The target is the addiction module antidote protein of Sphingobium, possibly a single domain of it: MMTIELTRFDAAAYLTEAEDQADLLAEALATGDVHVITQAIGIVARAHGMTELAQETGIKRQQLYRVLGPEGNPTLGTMLKLLPALGLRMRIEAAA

The starting binder is a nanobody, numbered sequentially along its chain: QVQLQESGGGLVQAGGSLRLSCAASGTIDKILLMGWYRQAPGKERELVAGIISKSVPIYADSVKSRFTISRDNAKNTVYLQMNSLKPEDTAVYYCAASDLRSNRIQYWGQGTQVTVSS

This is the structural model for those sequences.
């Protein structure tokens, strides 16, 4: 018989270095999957601090939880506000 | 869904080494965490090591420097190299996986016993 256990895991607690956060985002972006990408951004945002992020971007805290939640799909405009506040920037590289 | 198949457990003397493997199959394209938890008798299941996404390793403090996690992305398999084993490492080791959407571990392997004798 398989026992179902509810074991919590919050990746934000472990991704405190900007390089690790950037690596997660790069890997997520490479999937091309909006749900994977949104979850990765959400993890990095929670590692930064949602209250601080809201203050820095001017996006209401409740709105941040919504756009970065399980059903979220942040717009490109939202992404352009979030990434600099997280100490990150987007680069485009040519595919090989 | 996702199936996890562990191997590599066993009995080893203190100071020895073991390597655990966990192969993932099924709908694995959304998985953001693969790793290992362990549970000793009478204790709660605790994180040992994991890889977030494809390349970001994390470790419990108690195993840092002794254990190394790695991933073969082509085989969707994670490995836990356990060196300098101590009797307190004795536990059932469980492969774990999650898409991290609910901040929970979603999938578990059957567990493999690791026993370290003094």
């Amino acid at each position: 018989m398989m026992t179902i256990e509810l074991t919590r895991f919050d990746a934000a607690a472990y991704l405190t270095e900007a390089e690790d956060q950037a690596d997660l985002l790069a890997e997520a972006l490479a999937t091309g999957d909006v749900h994977v990408i949104t979850q990765a951004i959400g993890i990095v945002a929670r590692a930064h601090g949602m209250t601080e992020l809201a203050q820095e971007t001017g996006i209401k805290r409740q709105q941040l939880y919504r756009v970065l939640g399980p059903e979220g799909n942040p717009t490109l405009g939202t992404m352009l506000k979030l990434l600099p506040a997280l100490g990150l920037r987007m680069r485009i590289e040519a595919a090989a | 869904q996702v199936q996890l198949q562990e191997s590599g457990g066993g009995l080893v003397q203190a100071g020895g080494s073991l390597r655990l493997s966990c192969a993932a199959s099924g709908t694995i394209d959304k998985i953001l965490l693969m790793g290992w938890y362990r549970q000793a008798p009478g204790k709660e299941r605790e994180l040992v090591a994991g890889i977030i996404s494809k390349s970001v390793p994390i470790y419990a403090d108690s195993v840092k420097s002794r254990f190394t996690i790695s991933r073969d992305n082509a085989k969707n398999t994670v490995y836990l190299q356990m060196n300098s084993l101590k009797p307190e490492d004795t536990a059932v080791y469980y492969c774990a996986a999650s898409d991290l959407r609910s901040n929970r571990i979603q999938y578990w392997g059957q567990g493999t016993q690791v026993t370290v004798s003094s």

All structures and effects on binding described here come from a computer model's assessment of the interface, and none has been measured.

## Design 1: Ile52Gln

In the starting design, which is the initial reference, Ile52 of the binder's CDR2 loop lies against the target's Phe9, Ala11 and Leu15. Replacing it with glutamine is predicted to diminish binding sharply. The model cannot place this design with confidence, so its contacts are uncertain. A plausible cause is that these nonpolar side chains offer an amide nothing to replace its hydrogen bonds with water.

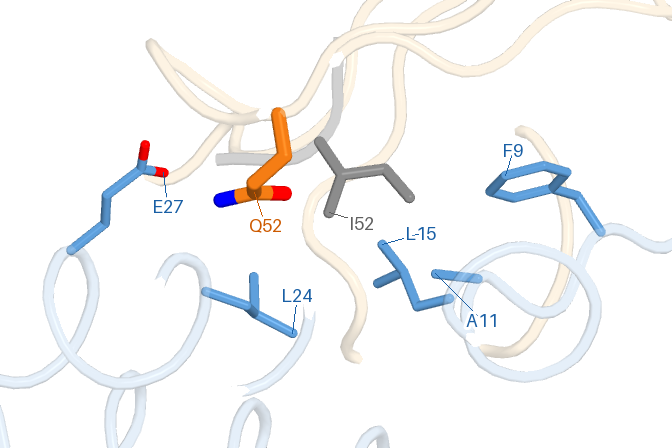
Ile52Gln, with the old side chain in gray, the new one in orange and the target's Phe9, Ala11, Leu15, Leu24 and Glu27 in blue. Each close-up shows one of several predicted models, with close polar atoms joined by dashes; the description keeps to bonds found in a majority of the models.

## Design 2: Val56Ile

Val56, also in CDR2, touches the target's Asp20. With isoleucine here the design ranks higher and becomes the reference. Ile56 keeps that contact and extends to the target's Asp23 and Leu24. Elsewhere, binder Ser55 gains a hydrogen bond to target Glu27, while binder Leu100 loses target Ile43. The extra carbon probably covers more of this helix while preserving valine's branched shape.

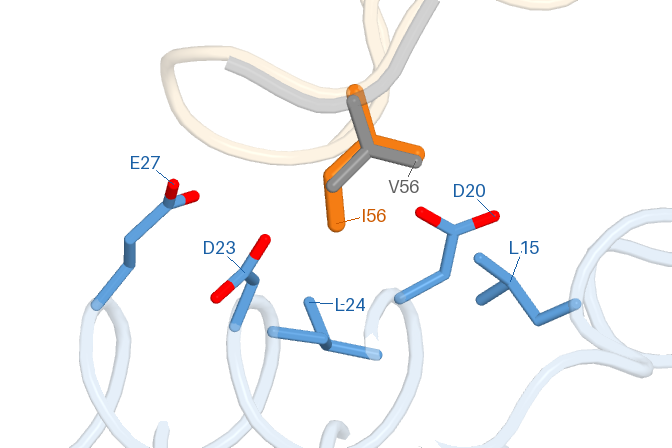
Val56Ile beside target Leu15, Asp20, Asp23, Leu24 and Glu27.

## Design 3: Ile58Val

The binder's Ile58, further along CDR2, rests on the target's Phe9 and Tyr14. Shortening it to valine leaves the ranking about the same, and the reference stands. Val58 still meets both rings, which suggests that the missing carbon contributes little.

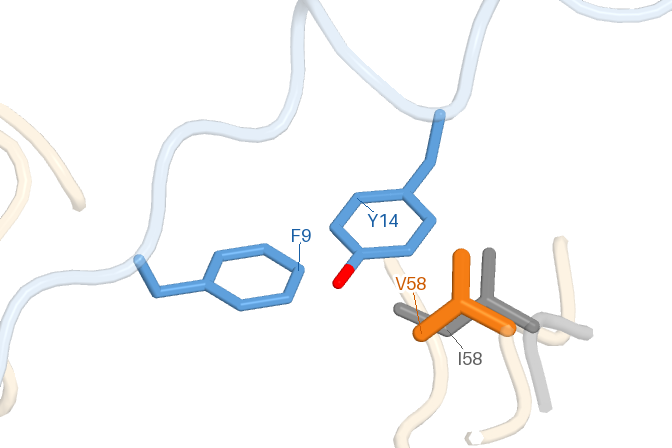
Ile58Val with the target's Phe9 and Tyr14.

## Design 4: Leu100Tyr

Leu100 in CDR3 contacts the target's Phe9 and makes a backbone hydrogen bond to its Gln39. Substitution with tyrosine is predicted to boost binding, and this design is the new reference. Tyr100 trades those interactions for a largely nonpolar patch formed by target Leu24, Val36, Gln39, Ala40 and Ile43, and binder Leu32 now reaches Ile43 too. Engaging this patch probably helps, although the gain need not come from the ring's size.

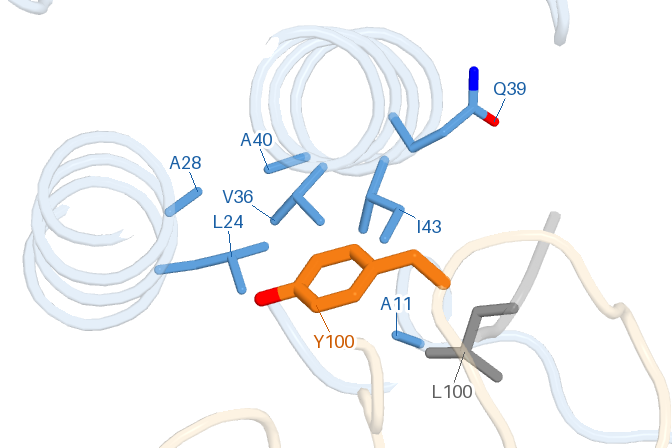
Leu100Tyr among target Ala11, Leu24, Ala28, Val36, Gln39, Ala40 and Ile43.

## Design 5: Ile58Val with Tyr100 present

Valine again replaces Ile58, the binder residue lying on target Phe9 and Tyr14, this time in the updated reference. The modelled interface neither improves nor deteriorates appreciably, so Ile58 stays. Val58 retains only Tyr14, but binder Leu32 picks up Phe9 and may compensate.

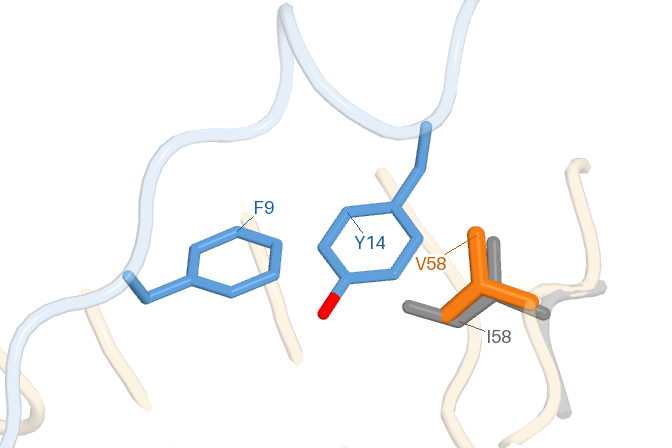
Ile58Val in the Tyr100 background, near target Phe9 and Tyr14.

## Design 6: Ile56Asn

In the reference, binder Ile56 spans the target's Leu15, Asp20, Asp23 and Leu24. The design with asparagine in its place is predicted to bind worse. Asn56 forms a hydrogen bond to Asp20 but gives up the packing, and binder Tyr100 loses target Gln39 and Ile43. A hydrogen bond that competes with water seems a poor exchange for nonpolar contact, even beside acidic residues.

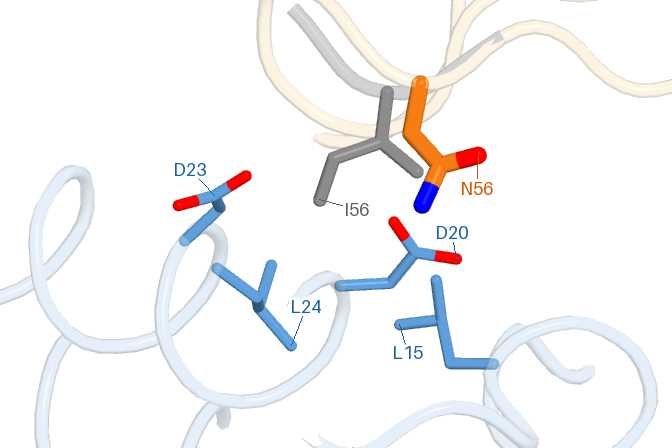
Ile56Asn next to target Leu15, Asp20, Asp23 and Leu24.

## Design 7: Lys30His

Lys30 in CDR1 forms a salt bridge with the target's Asp33 and touches its Val36. With histidine substituted, predicted binding is essentially unchanged, and lysine is retained. His30 lacks the salt bridge but lies against target Thr31, Asp33 and Val36. Either the ion pair is worth little or the ring's contacts make up for it.

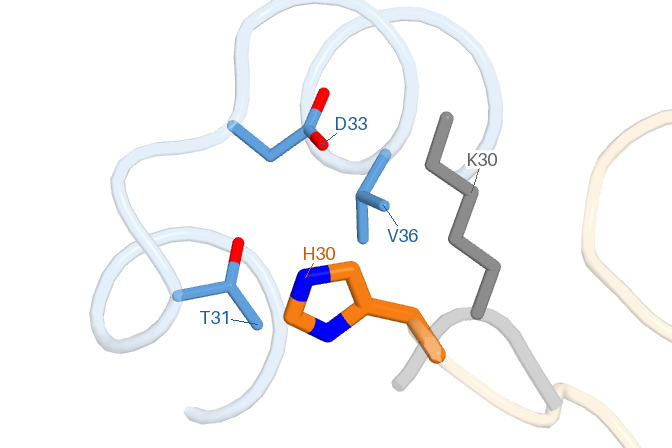
Lys30His with target Thr31, Asp33 and Val36.

## Design 8: Tyr100Phe

Binder Tyr100 covers the target's Leu24, Val36, Gln39, Ala40 and Ile43, and phenylalanine removes only its hydroxyl group. The design ranks level with the reference, which keeps tyrosine. Phe100 meets the same residues, so the hydroxyl appears dispensable.

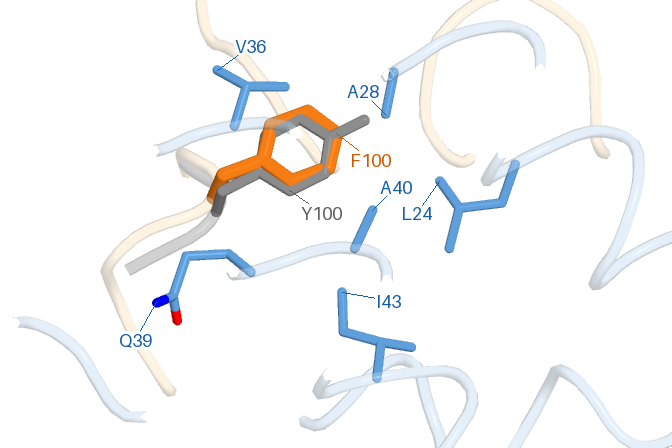
Tyr100Phe against target Leu24, Ala28, Val36, Gln39, Ala40 and Ile43.

## Design 9: Ile56Tyr

Here tyrosine replaces the binder's Ile56, which contacts target Leu15, Asp20, Asp23 and Leu24. The modelled interface deteriorates. Tyr56 stays against Leu15 and Asp20 and forms hydrogen bonds to Asp20 and the backbone of target Tyr14, but it leaves Asp23 and Leu24. Valine and asparagine also miss those residues, so isoleucine's advantage may lie in reaching them.

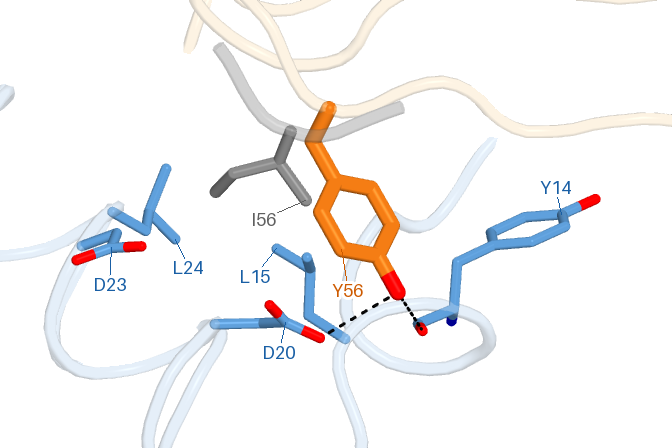
Ile56Tyr near target Tyr14, Leu15, Asp20, Asp23 and Leu24.

## Design 10: Leu33Asn

Leu33 of CDR1 sits against the target's Phe9. Asparagine, similar in size but polar, gives a design that ranks far lower. Asn33 still touches Phe9, but nearby binder residues lose their partners: Lys30 parts from target Asp33 and Val36, and Leu32 from target Ile43. Pressing an amide against the phenyl ring is probably costly and may unsettle the loop.

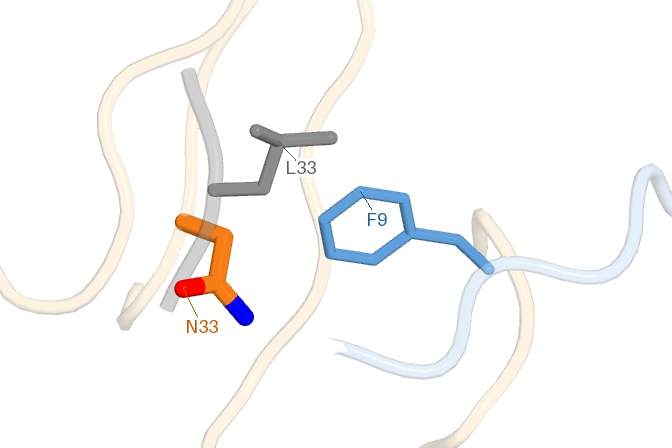
Leu33Asn beside the target's Phe9.

## Design 11: Ser53Glu

Ser53 in CDR2 makes a hydrogen bond to the target's Glu27. Changing it to glutamate is predicted to diminish binding. Glu53 touches target Leu24 and Glu27, bringing like charges together, and binder Lys54 and Ser55 lose their hydrogen bonds to Glu27. Both repulsion and added bulk could disturb the way this loop holds the target's carboxylate.

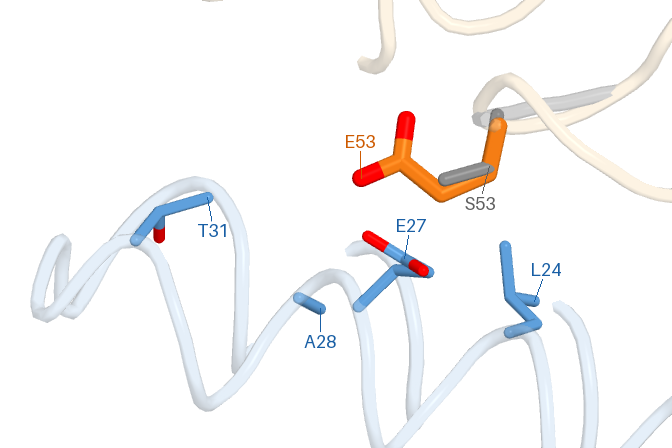
Ser53Glu with target Leu24, Glu27, Ala28 and Thr31.

## Design 12: Ile105Phe

Ile105 in CDR3 forms a backbone-to-backbone hydrogen bond with the target's Thr7, and it nestles against both Thr7 and target Phe9. The phenylalanine design ranks much worse. The backbone bond and the Phe9 contact survive, but packing against Thr7 disappears, as does the contact of binder Tyr100 with target Ile43. Isoleucine branches close to the backbone and favors an extended chain, so it may fit this segment better than a bulky ring.

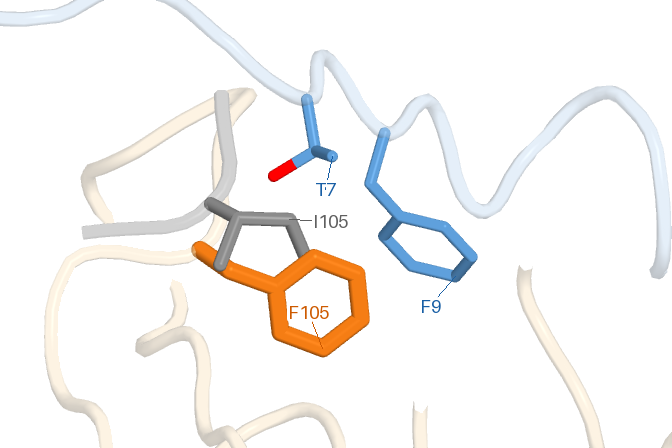
Ile105Phe alongside target Thr7 and Phe9.

## Design 13: Leu32Pro

Leu32 in CDR1 reaches the target's Ala11 and Ile43. When proline takes its place, the modelled interface deteriorates severely. Pro32 makes no persistent contact with the target. Proline has less reach, restricts the backbone and lacks an amide hydrogen, so lost packing and a distorted loop are both possible causes.

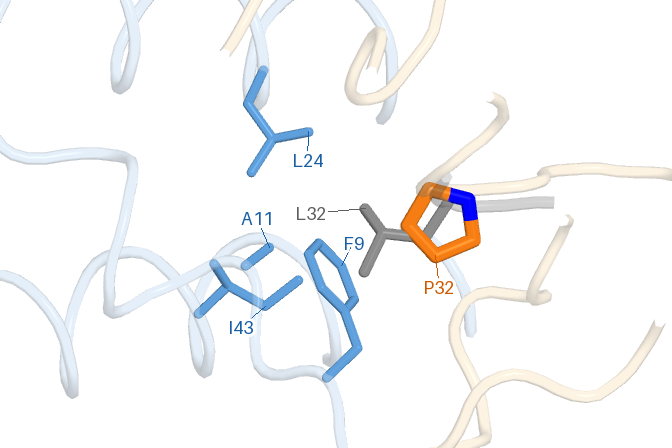
Leu32Pro near target Phe9, Ala11, Leu24 and Ile43.

## Design 14: Ser53His

Histidine now replaces binder Ser53, the hydrogen-bond partner of target Glu27. This design is predicted to bind far worse. His53 leans on Glu27 without forming that bond, and binder Lys54 no longer packs there. Since histidine carries no negative charge, repulsion cannot account for both substitutions at this position. The site more likely needs a small hydrogen-bond donor.

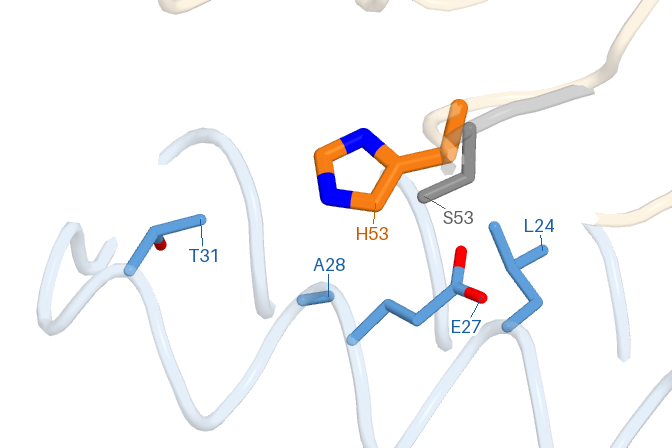
Ser53His facing target Leu24, Glu27, Ala28 and Thr31.

## Design 15: Leu33Ile

The binder's Leu33, which contacts target Phe9, is exchanged for its isomer isoleucine. The ranking hardly moves, and leucine remains in the reference. Ile33 preserves the contact, and binder Leu32 also meets Phe9. Set beside the asparagine result, this suggests that nonpolar character matters more here than exact branching.

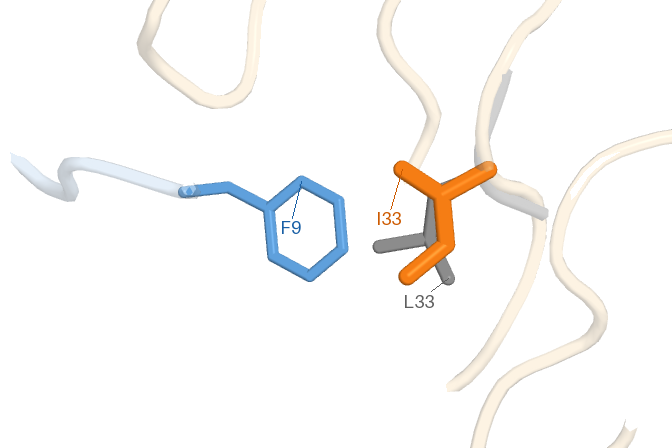
Leu33Ile against the target's Phe9.

## Design 16: Tyr100Ser

Serine replaces binder Tyr100, removing the ring that lies over target Leu24, Val36, Gln39, Ala40 and Ile43. The design ranks lower. Ser100 makes only a hydrogen bond to Gln39, while binder Lys30 and Lys54 lose packing against target Val36 and Glu27, respectively. A small polar side chain presumably leaves the nonpolar patch uncovered.

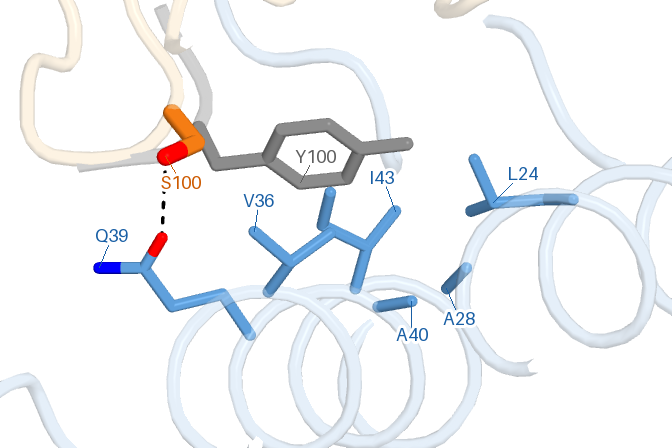
Tyr100Ser with target Leu24, Ala28, Val36, Gln39, Ala40 and Ile43.

## Design 17: Ile52Phe

Binder Ile52, in contact with target Phe9, Ala11 and Leu15, becomes phenylalanine. The substitution is predicted to diminish binding greatly. Phe52 keeps those neighbors and adds target Tyr14, but the binder's Lys54, Ile58 and Tyr100 lose packing against target Glu27, Phe9 and Ile43, respectively. The ring may wedge the surfaces apart. Together with the glutamine result, this points to a site that selects for shape as well as hydrophobicity.

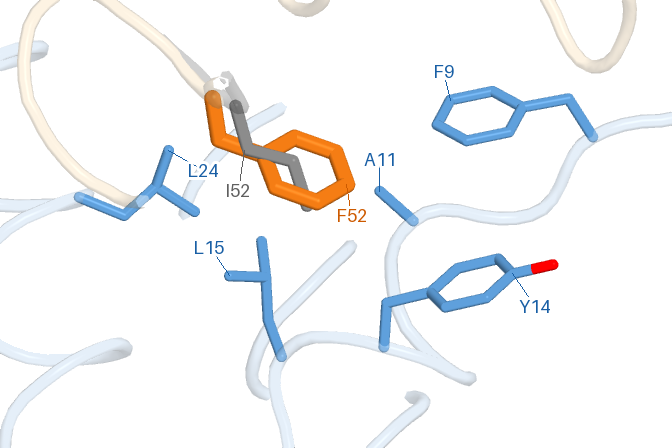
Ile52Phe amid target Phe9, Ala11, Tyr14, Leu15 and Leu24.

## Design 18: Tyr100Val

Valine is substituted for binder Tyr100, whose partners are target Leu24, Val36, Gln39, Ala40 and Ile43. The design is predicted to bind about as well as the reference, which is kept. Val100 touches only Val36 and Gln39, and binder Arg101 gains a possibly compensating hydrogen bond to target His35. A ring is therefore not essential. Tyrosine, phenylalanine and valine all reach Val36, unlike leucine and serine, so placement may count for more than size.

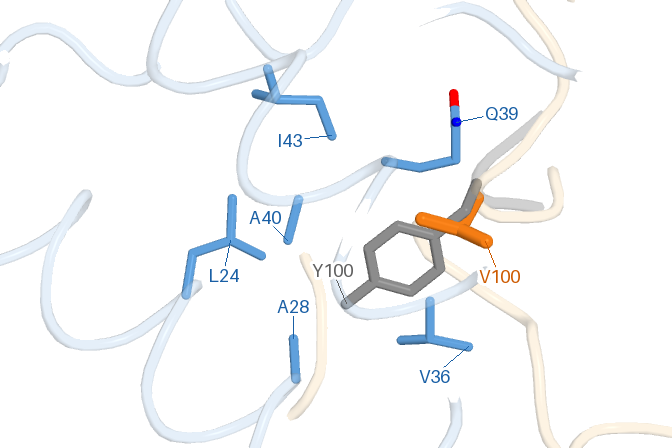
Tyr100Val beside target Leu24, Ala28, Val36, Gln39, Ala40 and Ile43.

## Design 19: Arg101Phe

In the reference, Arg101 of CDR3 only grazes the target's Gln39. With phenylalanine there, the modelled interface improves, and the substitution is carried forward. Phe101 rests against target His35 and Gln39. A flat, fairly rigid ring probably covers these side chains better than a flexible, charged arginine that is costly to remove from water.

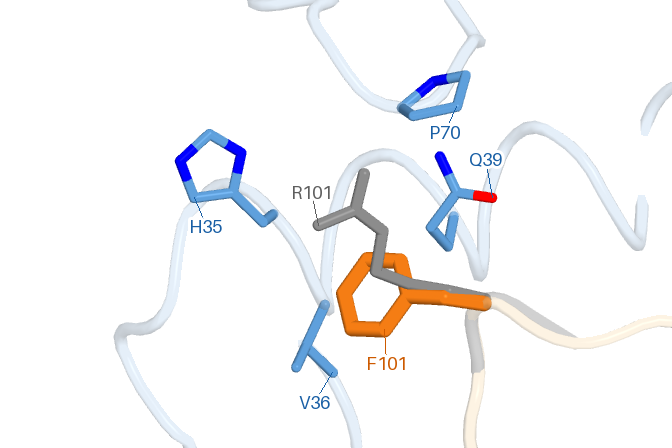
Arg101Phe near target His35, Val36, Gln39 and Pro70.

## What the predictions favor

The best design combines Val56Ile, Leu100Tyr and Arg101Phe. It ranks far higher than the starting nanobody, and its interface is modelled with confidence.

Its sequence is: QVQLQESGGGLVQAGGSLRLSCAASGTIDKILLMGWYRQAPGKERELVAGIISKSIPIYADSVKSRFTISRDNAKNTVYLQMNSLKPEDTAVYYCAASDYFSNRIQYWGQGTQVTVSS

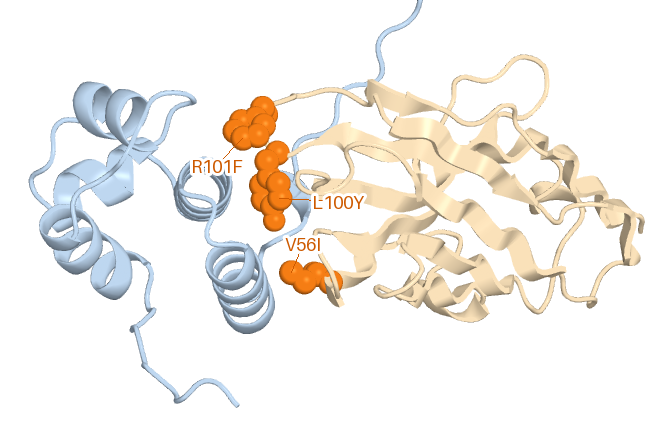
The final complex, with the target in pale blue, the binder in pale orange and the side chains that differ from the start as orange spheres.

The predictions favor aliphatic side chains around the target's Phe9, Ala11 and Leu15: isoleucine at binder position 52, leucine or isoleucine at 33, and leucine at 32. Isoleucine is also preferred at 105, which together with binder Asn103 pairs with the target's backbone at Thr7 and Phe9. Binder position 58 accepts isoleucine or valine.

Along the target helix bearing Asp20 to Glu27, the model prefers isoleucine at binder position 56 and serine at 53, where the loop makes hydrogen bonds to Glu27. The helix bearing His35 to Ile43 is best served by tyrosine, phenylalanine or valine at binder position 100 and phenylalanine at 101. The salt bridge from binder Lys30 appears optional.

The predictions argue against small or amide-bearing polar residues at the tested nonpolar positions 33, 52, 56 and 100 of the binder, aromatic rings at 52, 56 and 105, proline at 32, and bulky or acidic side chains at 53. On this target, added contacts seem to help only when the side chain fits without displacing its neighbors.